# Nanobody substitutions against a Methylobacterium YARHG domain-containing protein

Target, a YARHG domain-containing protein from Methylobacterium (possibly a single domain): MAAAASIVLAGTLPALAQSCDELWYQRNLIYKEAGYCFKTANAIRSFGNAGCRFDNQADVPLSARDRAEVDSIRSMERSMRCAP

Starting nanobody, numbered sequentially: QVQLVESGGGLVQAGDSLRVSCAGSGFTGPIKKMGWFRQAPGKEREFVASILGRGFTKYADSVRGRFTISRDNAESMMYLQMNSLKPEDTAVYYCAAAERFRVSSNPQEAFEYWGQGTQVTVSS

Here is the predicted structure of the unmutated complex.
């Protein structure tokens, strides 16, 4: 009985829950596909700016579905205390 | 309408390499996330690897350094290269995909579509 409990704990996935880096990537992929022109080196390196159309994030025309996804991701980033 | 079909499973010896493939069809928009899960007999399905968008990858600790996930240029084919296979890697391997990001603490809930699986058996 004791050995089975140890194996289950080794299989739990706290490191496989969404990380701050993963949430950051998901949110910015939405903005990339919507045409945002990134400003930070990390975002430019990850996504590039080829073909981008909007210099201000507030001007990016997100669909209602995209906005809901962004809001959900930001809510999780806040609950995990990810950097702004 | 969305279909995911795995292939490339089989029987190999410990230490061998194997590549499994996933072909996707029927998507109505960009595929935002794809991944591999596995289920050994009598165990829960567990996360193996995922790939987002242009190449953000994530791996279970048990496979890191041995397995590599990738997507083709059209992003409808996904691969899992499995090196240095061990008997504990024996499982049915499932392809998974999503067209939408869904925030969840359960990795399986982040995926909308699932394949029927391909068997990988690693003998000692």
């Amino acid at each position: 009985m004791a050995a089975a409990a140890s194996i289950v704990l080794a299989g739990t996935l706290p490191a496989l829950a969404q990380s701050c880096d993963e949430l950051w990537y998901q949110r910015n992929l939405i903005y990339k596909e919507a045409g945002y022109c990134f400003k930070t080196a990390n975002a430019i390196r990850s996504f590039g700016n080829a073909g981008c159309r909007f210099d201000n994030q507030a001007d990016v025309p997100l669909s209602a579905r995209d906005r809901a996804e962004v809001d959900s991701i930001r809510s999780m980033e806040r609950s995990m205390r990810c950097a702004p | 309408q969305v279909q995911l079909v795995e292939s490339g499973g089989g029987l190999v010896q410990a230490g061998d390499s194997l590549r499994v493939s996933c072909a996707g069809s029927g998507f109505t928009g960009p595929i935002k996330k794809m991944g591999w899960f596995r289920q050994a007999p009598g165990k829960e399905r567990e996360f193996v690897a995922s790939i987002l968008g242009r190449g953000f990858t994530k791996y279970a600790d048990s496979v890191r350094g041995r397995f590599t996930i990738s997507r083709d240029n059209a992003e409808s084919m996904m691969y899992l290269q499995m090196n240095s296979l061990k008997p504990e890697d024996t499982a049915v391997y499932y392809c998974a995909a999503a067209e939408r990001f869904r925030v969840s603490s359960n990795p399986q809930e982040a995926f909308e579509y699932w394949g029927q699986g391909t068997q990988v058996t690693v003998s000692s």

All structures and binding effects here are computed and would need confirming by experiment.

## F101L

Evaluated F101L: this candidate is predicted to bind more strongly than the starting nanobody. In CDR3, leucine meets the same helical target residues as phenylalanine: Q26, L29 and I30. Binder K32 also settles against target E33. A smaller, flexible hydrophobic side chain may fit this patch better. F101L enters the parent sequence.

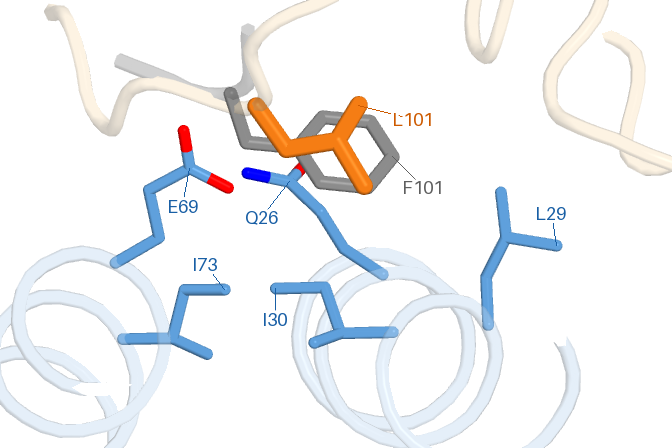
F101L beside target Q26, L29, I30, E69 and I73, with the old side chain gray, the new one orange and the target blue. The close-ups each come from a single predicted structure, whose polar contacts are dashed; a bond that most other predictions lack is treated as absent in the text.

## P30S and S104D

Note on P30S with S104D: predicted binding drops sharply. CDR1 position 30 loses its contact with target E33, while CDR3 position 104 gives up a backbone hydrogen bond to target Q18 and only grazes S19. The nanobody repositions, and its F47 and K58 leave target L16. Either substitution could be responsible, and neither is kept.

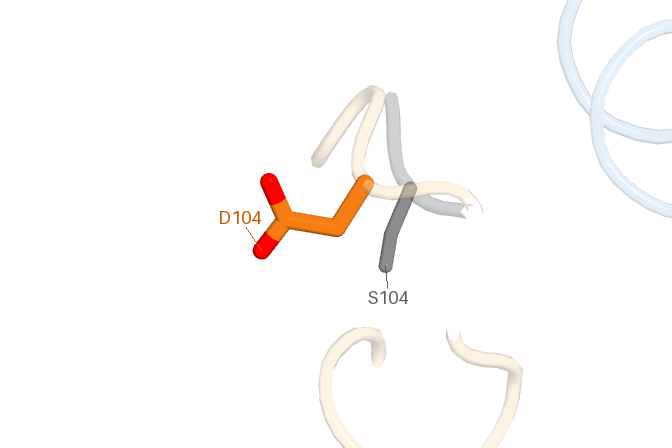
S104D, with the old binder overlaid on the new pose and no target residue near enough to draw.

## F56L and S104H

In the computations, F56L with S104H greatly weakens binding. In CDR2, leucine retains target E22 and Y25 but misses D21. Histidine adds a hydrogen bond and close contact with target Q18, yet binder F47 and K58 again lose L16. The added contacts evidently do not compensate, and the pair is dropped.

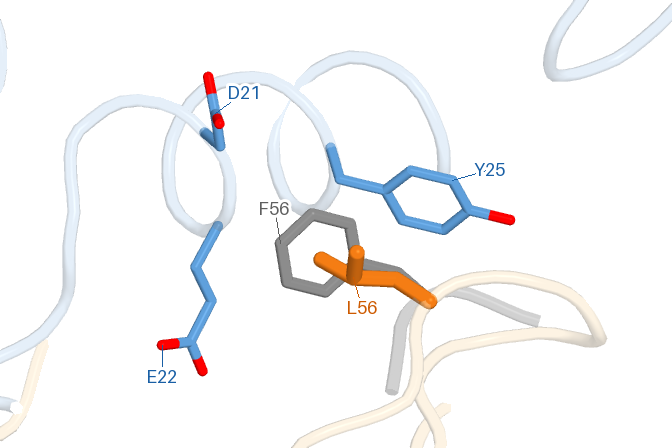
F56L beside target D21, E22 and Y25.

## L52R

Scored L52R, and the predicted verdict is a large loss. The CDR2 leucine rests against target Y25, whereas the arginine candidate yields no reliable binding arrangement. A long, charged side chain may be hard to accommodate here. Leucine stays.

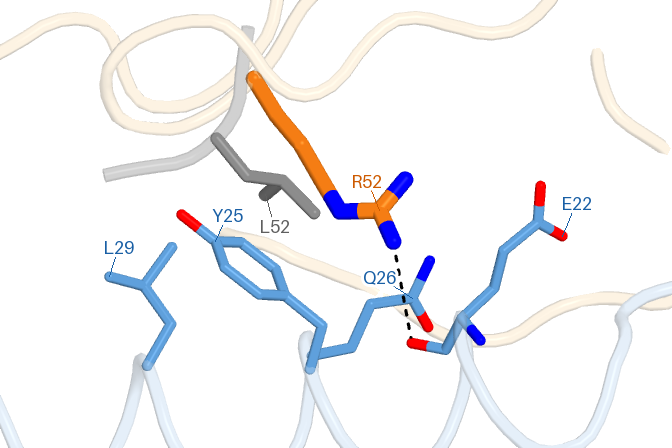
L52R beside target E22, Y25, Q26 and L29.

## L101K

It would seem that L101K leaves predicted affinity far lower. Leucine covers target Q26, L29 and I30, but with lysine the nanobody cannot be placed with confidence. Burying a charge against this largely hydrophobic patch is probably costly, and the candidate is rejected.

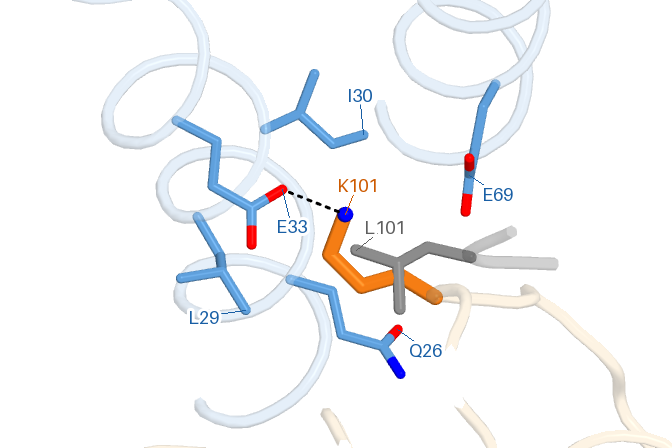
L101K beside target Q26, L29, I30, E33 and E69.

## G53E

Evaluated G53E: this candidate is expected to bind far more weakly than the parent sequence. The CDR2 glycine just brushes target Y25 and L29, and glutamate leaves the complex poorly defined. Crowding, repulsion from nearby target E33 or lost backbone freedom could each contribute. Glycine remains.

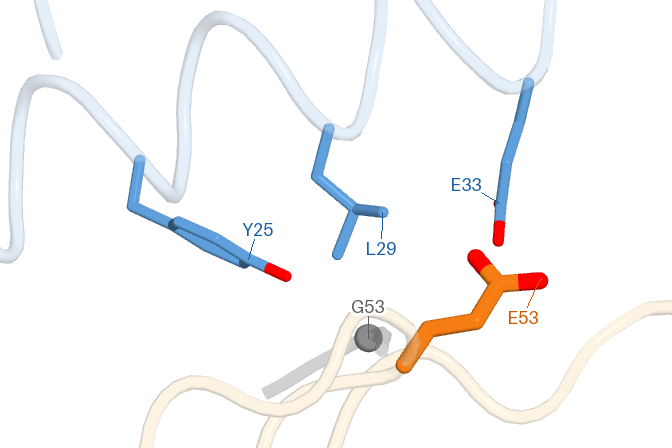
G53E overlaid on the earlier design's pose, beside target Y25, L29 and E33.

## R102L

Note on R102L: predicted binding stays about the same. Both CDR3 residues form a backbone hydrogen bond to target Q26, which suggests that the arginine side chain contributes little. Binder L101 gains its own backbone bond to Q26 without evident benefit. The parent sequence keeps arginine.

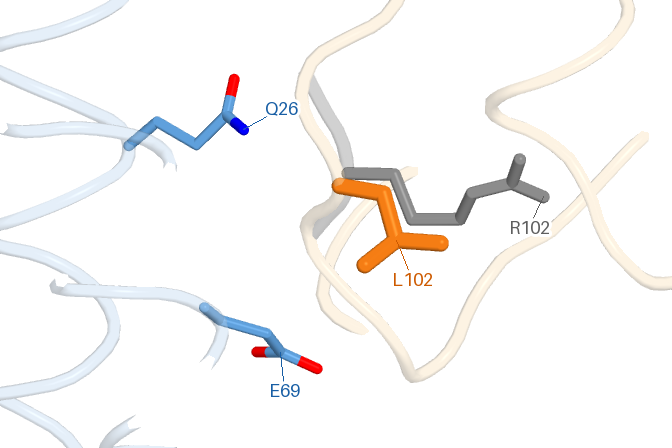
R102L beside target Q26 and E69.

## K32R and L52I

In the computations, K32R with L52I strengthens binding. In CDR1, lysine contacts only target E33, whereas arginine lies against L29 and E33 and forms salt bridges with E33, D66 and E69. Its broad, charged tip plausibly suits this acidic cluster.

Isoleucine extends position 52's contact from target Y25 to E22 and Q26 as well. Binder L101 gains a backbone hydrogen bond to target E69, while binder K58 stops resting against L16. The credit cannot be divided, and both substitutions join the parent sequence.

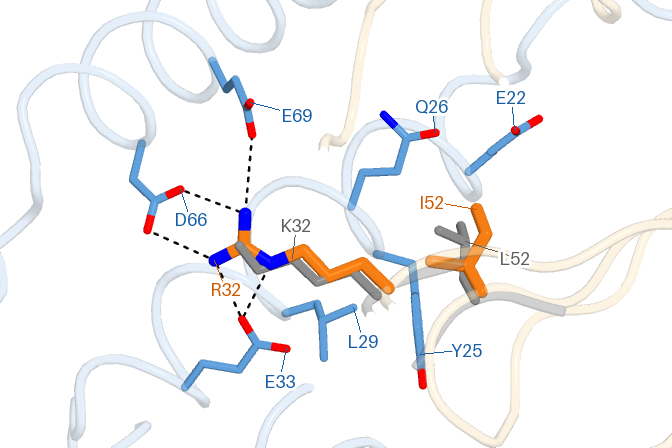
K32R and L52I beside target E22, Y25, Q26, L29, E33, D66 and E69.

## P30H and P107I

Scored P30H with P107I, and the predicted verdict is roughly neutral. Histidine preserves the contact with target E33, while CDR3 position 107 trades target L16 for A17. Binder K33 adds a hydrogen bond to target Q26. These exchanges seem to balance, and neither substitution is adopted.

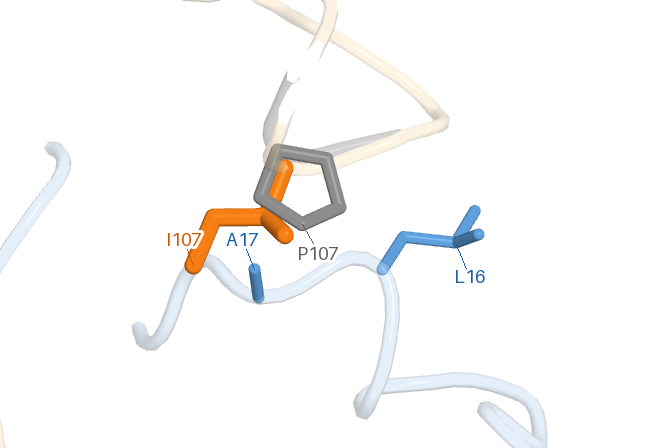
P107I beside target L16 and A17.

## R100Q and L101S

It would seem that R100Q with L101S lowers predicted affinity. In CDR3, glutamine removes a like-charge encounter with target R65 but also a salt bridge to E69. Serine loses target L29, I30 and the backbone bond to E69, making only glancing contact with Q26 and E69. These losses probably outweigh any relief from repulsion, and the pair is discarded.

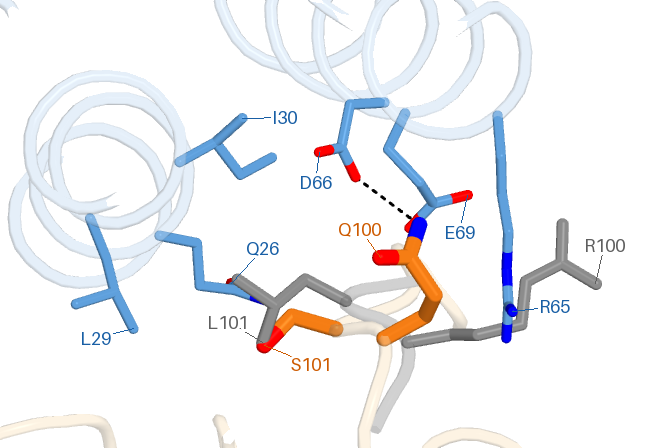
R100Q and L101S beside target Q26, L29, I30, R65, D66 and E69.

## P30V and F56L

Evaluated P30V with F56L: this candidate is predicted to bind more weakly than the parent sequence. Valine hardly reaches target E33, which proline contacts, and leucine again misses target D21. Both thin the interface, so the cause is unresolved. Neither is retained.

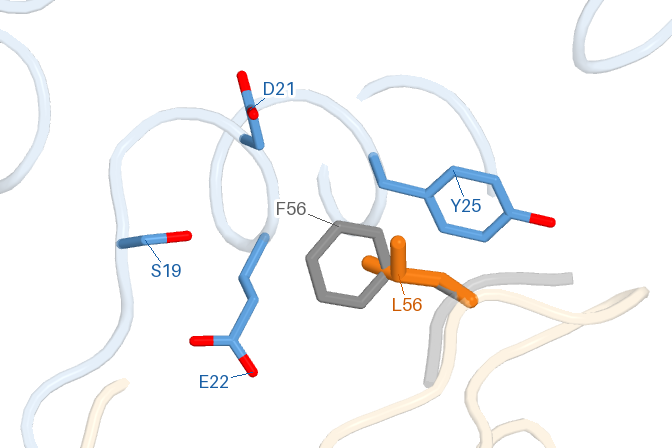
F56L beside target S19, D21, E22 and Y25.

## F56K and R102S

Note on F56K with R102S: predicted binding falls steeply. Lysine forms a salt bridge with target D21 and keeps Y25, but loses E22. Serine makes a backbone hydrogen bond to target Q18, which arginine only skims. Meanwhile, binder K33 loses its salt bridge to E22 and binder S104 its backbone bond to Q18. The new bonds appear to be a poor trade, and the parent sequence stands.

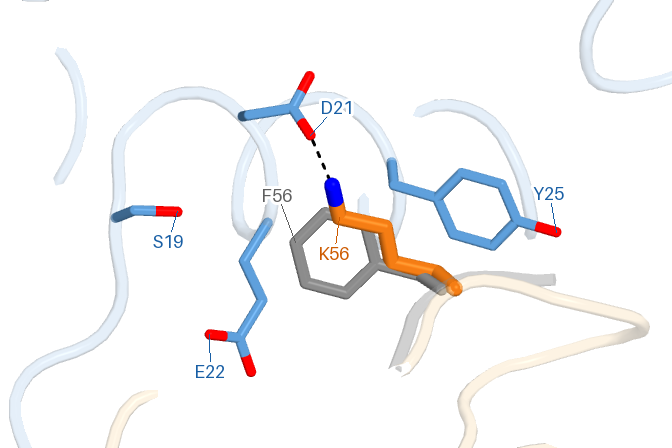
F56K beside target S19, D21, E22 and Y25.

## P30R and A110L

In the computations, P30R with A110L strengthens binding. Arginine contacts target E33 as proline does, without a salt bridge, although its charge may suit the acidic surroundings. In CDR3, leucine reaches target Q18, where alanine has no lasting contact.

Binder K33 gains a hydrogen bond to target Q26, and binder R102 gains backbone bonds to Q18 and Q26, while P107 leaves target L16. Either substitution may drive the gain, and both are carried forward.

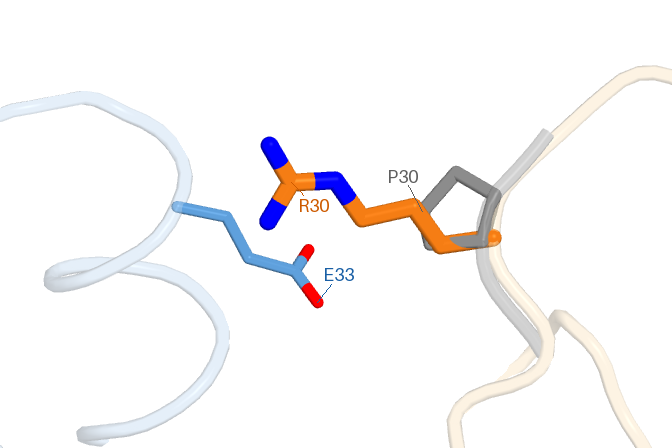
P30R beside target E33.

## R100N and L101Y

Scored R100N with L101Y, and the predicted verdict is a large loss. Asparagine hydrogen-bonds to target R65 but forfeits the E69 salt bridge. Tyrosine moves from target L29 and I30 toward L23, E69 and I73.

Binder K33 and R102 lose their bonds to target Q26, and V103 loses target S72, though S104 gains a backbone bond to target A17. The bulkier ring may unsettle CDR3, but its effect is not isolated. Both substitutions are dropped.

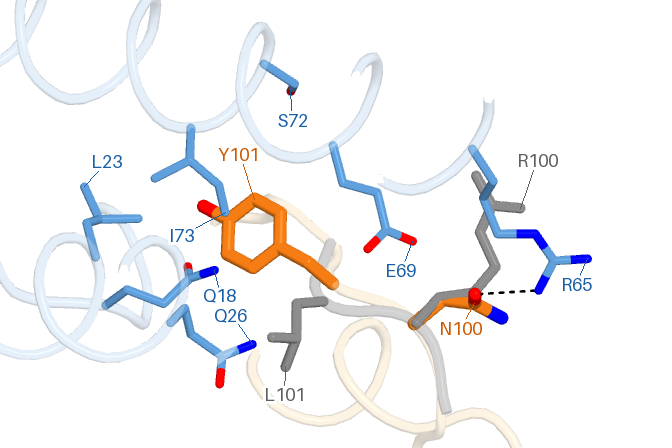
R100N and L101Y beside target Q18, L23, Q26, R65, E69, S72 and I73.

## I52P and V103A

It would seem that I52P with V103A leaves predicted affinity much lower. Proline keeps target E22 but loses Y25 and Q26. In CDR3, alanine retains target I73 and M76 but not S72. Binder R54 gains contacts with target Y25 and S46, while R30 and R32 no longer nestle against E33, nor R32 against L29. Reduced hydrophobic coverage is a plausible cause, and the pair is rejected.

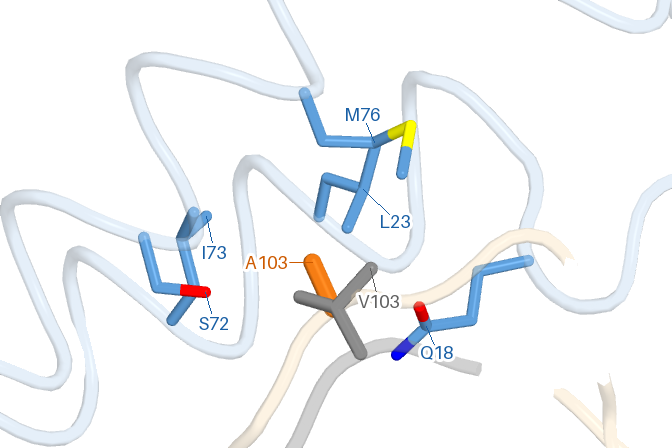
V103A beside target Q18, L23, S72, I73 and M76.

## F56S

Evaluated F56S: this candidate is expected to bind more weakly than the parent sequence. Phenylalanine spans target D21, E22 and Y25, while serine reaches only Y25. As a lone substitution, it directly supports the value of the broad ring, which stays.

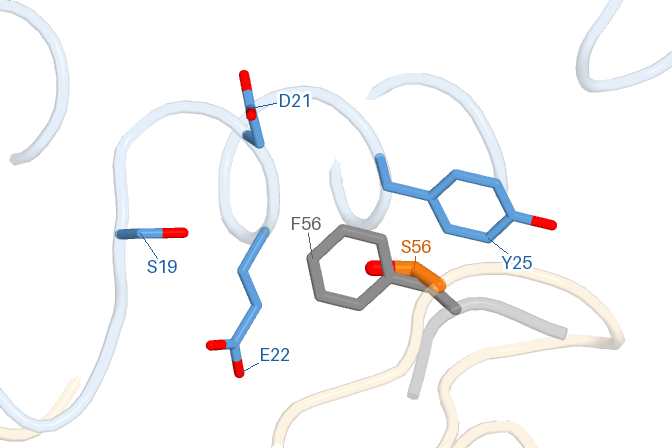
F56S beside target S19, D21, E22 and Y25.

## F56K and L101Y

Note on F56K with L101Y: predicted binding goes down sharply. Lysine again trades contact with target E22 for a D21 salt bridge. Tyrosine this time keeps leucine's contacts, but binder R32 loses its close fit against target L29 and E33, and R102 its backbone bond to Q26. Disturbed neighbors may explain the loss, and neither substitution is kept.

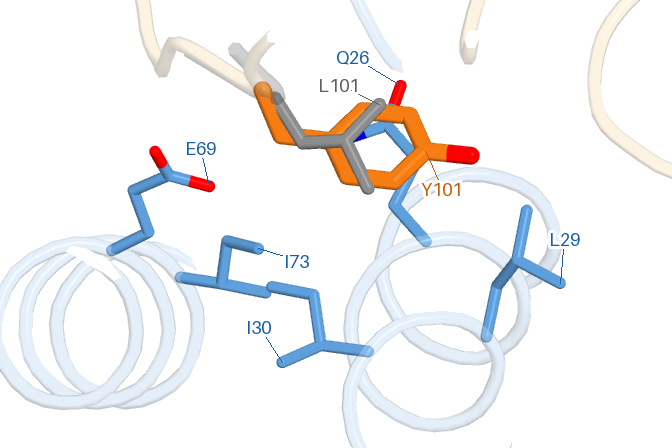
L101Y beside target Q26, L29, I30, E69 and I73.

## What the predictions favor

The best design carries P30R, K32R, L52I, F101L and A110L. It has a confidently modelled interface and is predicted to bind far more strongly than the starting nanobody.

Final sequence: QVQLVESGGGLVQAGDSLRVSCAGSGFTGRIRKMGWFRQAPGKEREFVASIIGRGFTKYADSVRGRFTISRDNAESMMYLQMNSLKPEDTAVYYCAAAERLRVSSNPQELFEYWGQGTQVTVSS

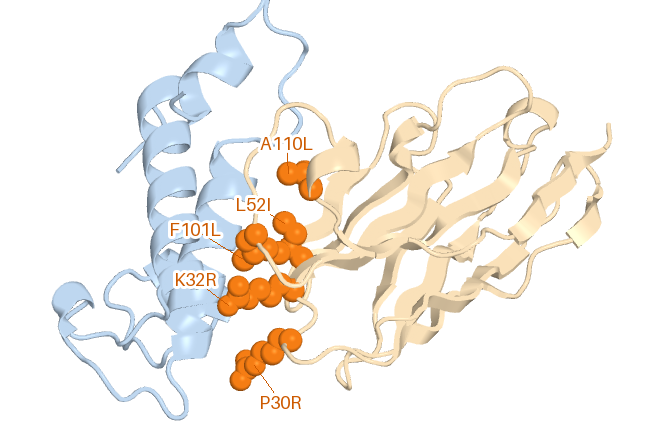
The final complex, with the target pale blue, the binder pale orange and the substituted side chains as orange spheres.

The predictions favor hydrophobic coverage of the target helix running from D21 to E33. That means phenylalanine at binder position 56 across D21, E22 and Y25, an aliphatic side chain such as isoleucine at 52, and leucine at 101 against Q26, L29 and I30. Binder V103 covers target S72, I73 and M76, and L110 adds contact with Q18.

Positive side chains meet the surrounding acids: binder R32 pairs with target E33, D66 and E69, R100 with E69, and K33 and K58 with E22. Position 30 appears to suit residues that keep contact with E33, while 102 works mainly through its backbone. Several of these preferences rest on paired substitutions and remain tentative.

The clearest things to avoid are arginine at 52, glutamate at 53, lysine at 101 and serine at 56, each unfavorable alone. Every candidate that replaces F56 or moves away from L101 is predicted to bind more weakly, even when it brings a new salt bridge or hydrogen bond.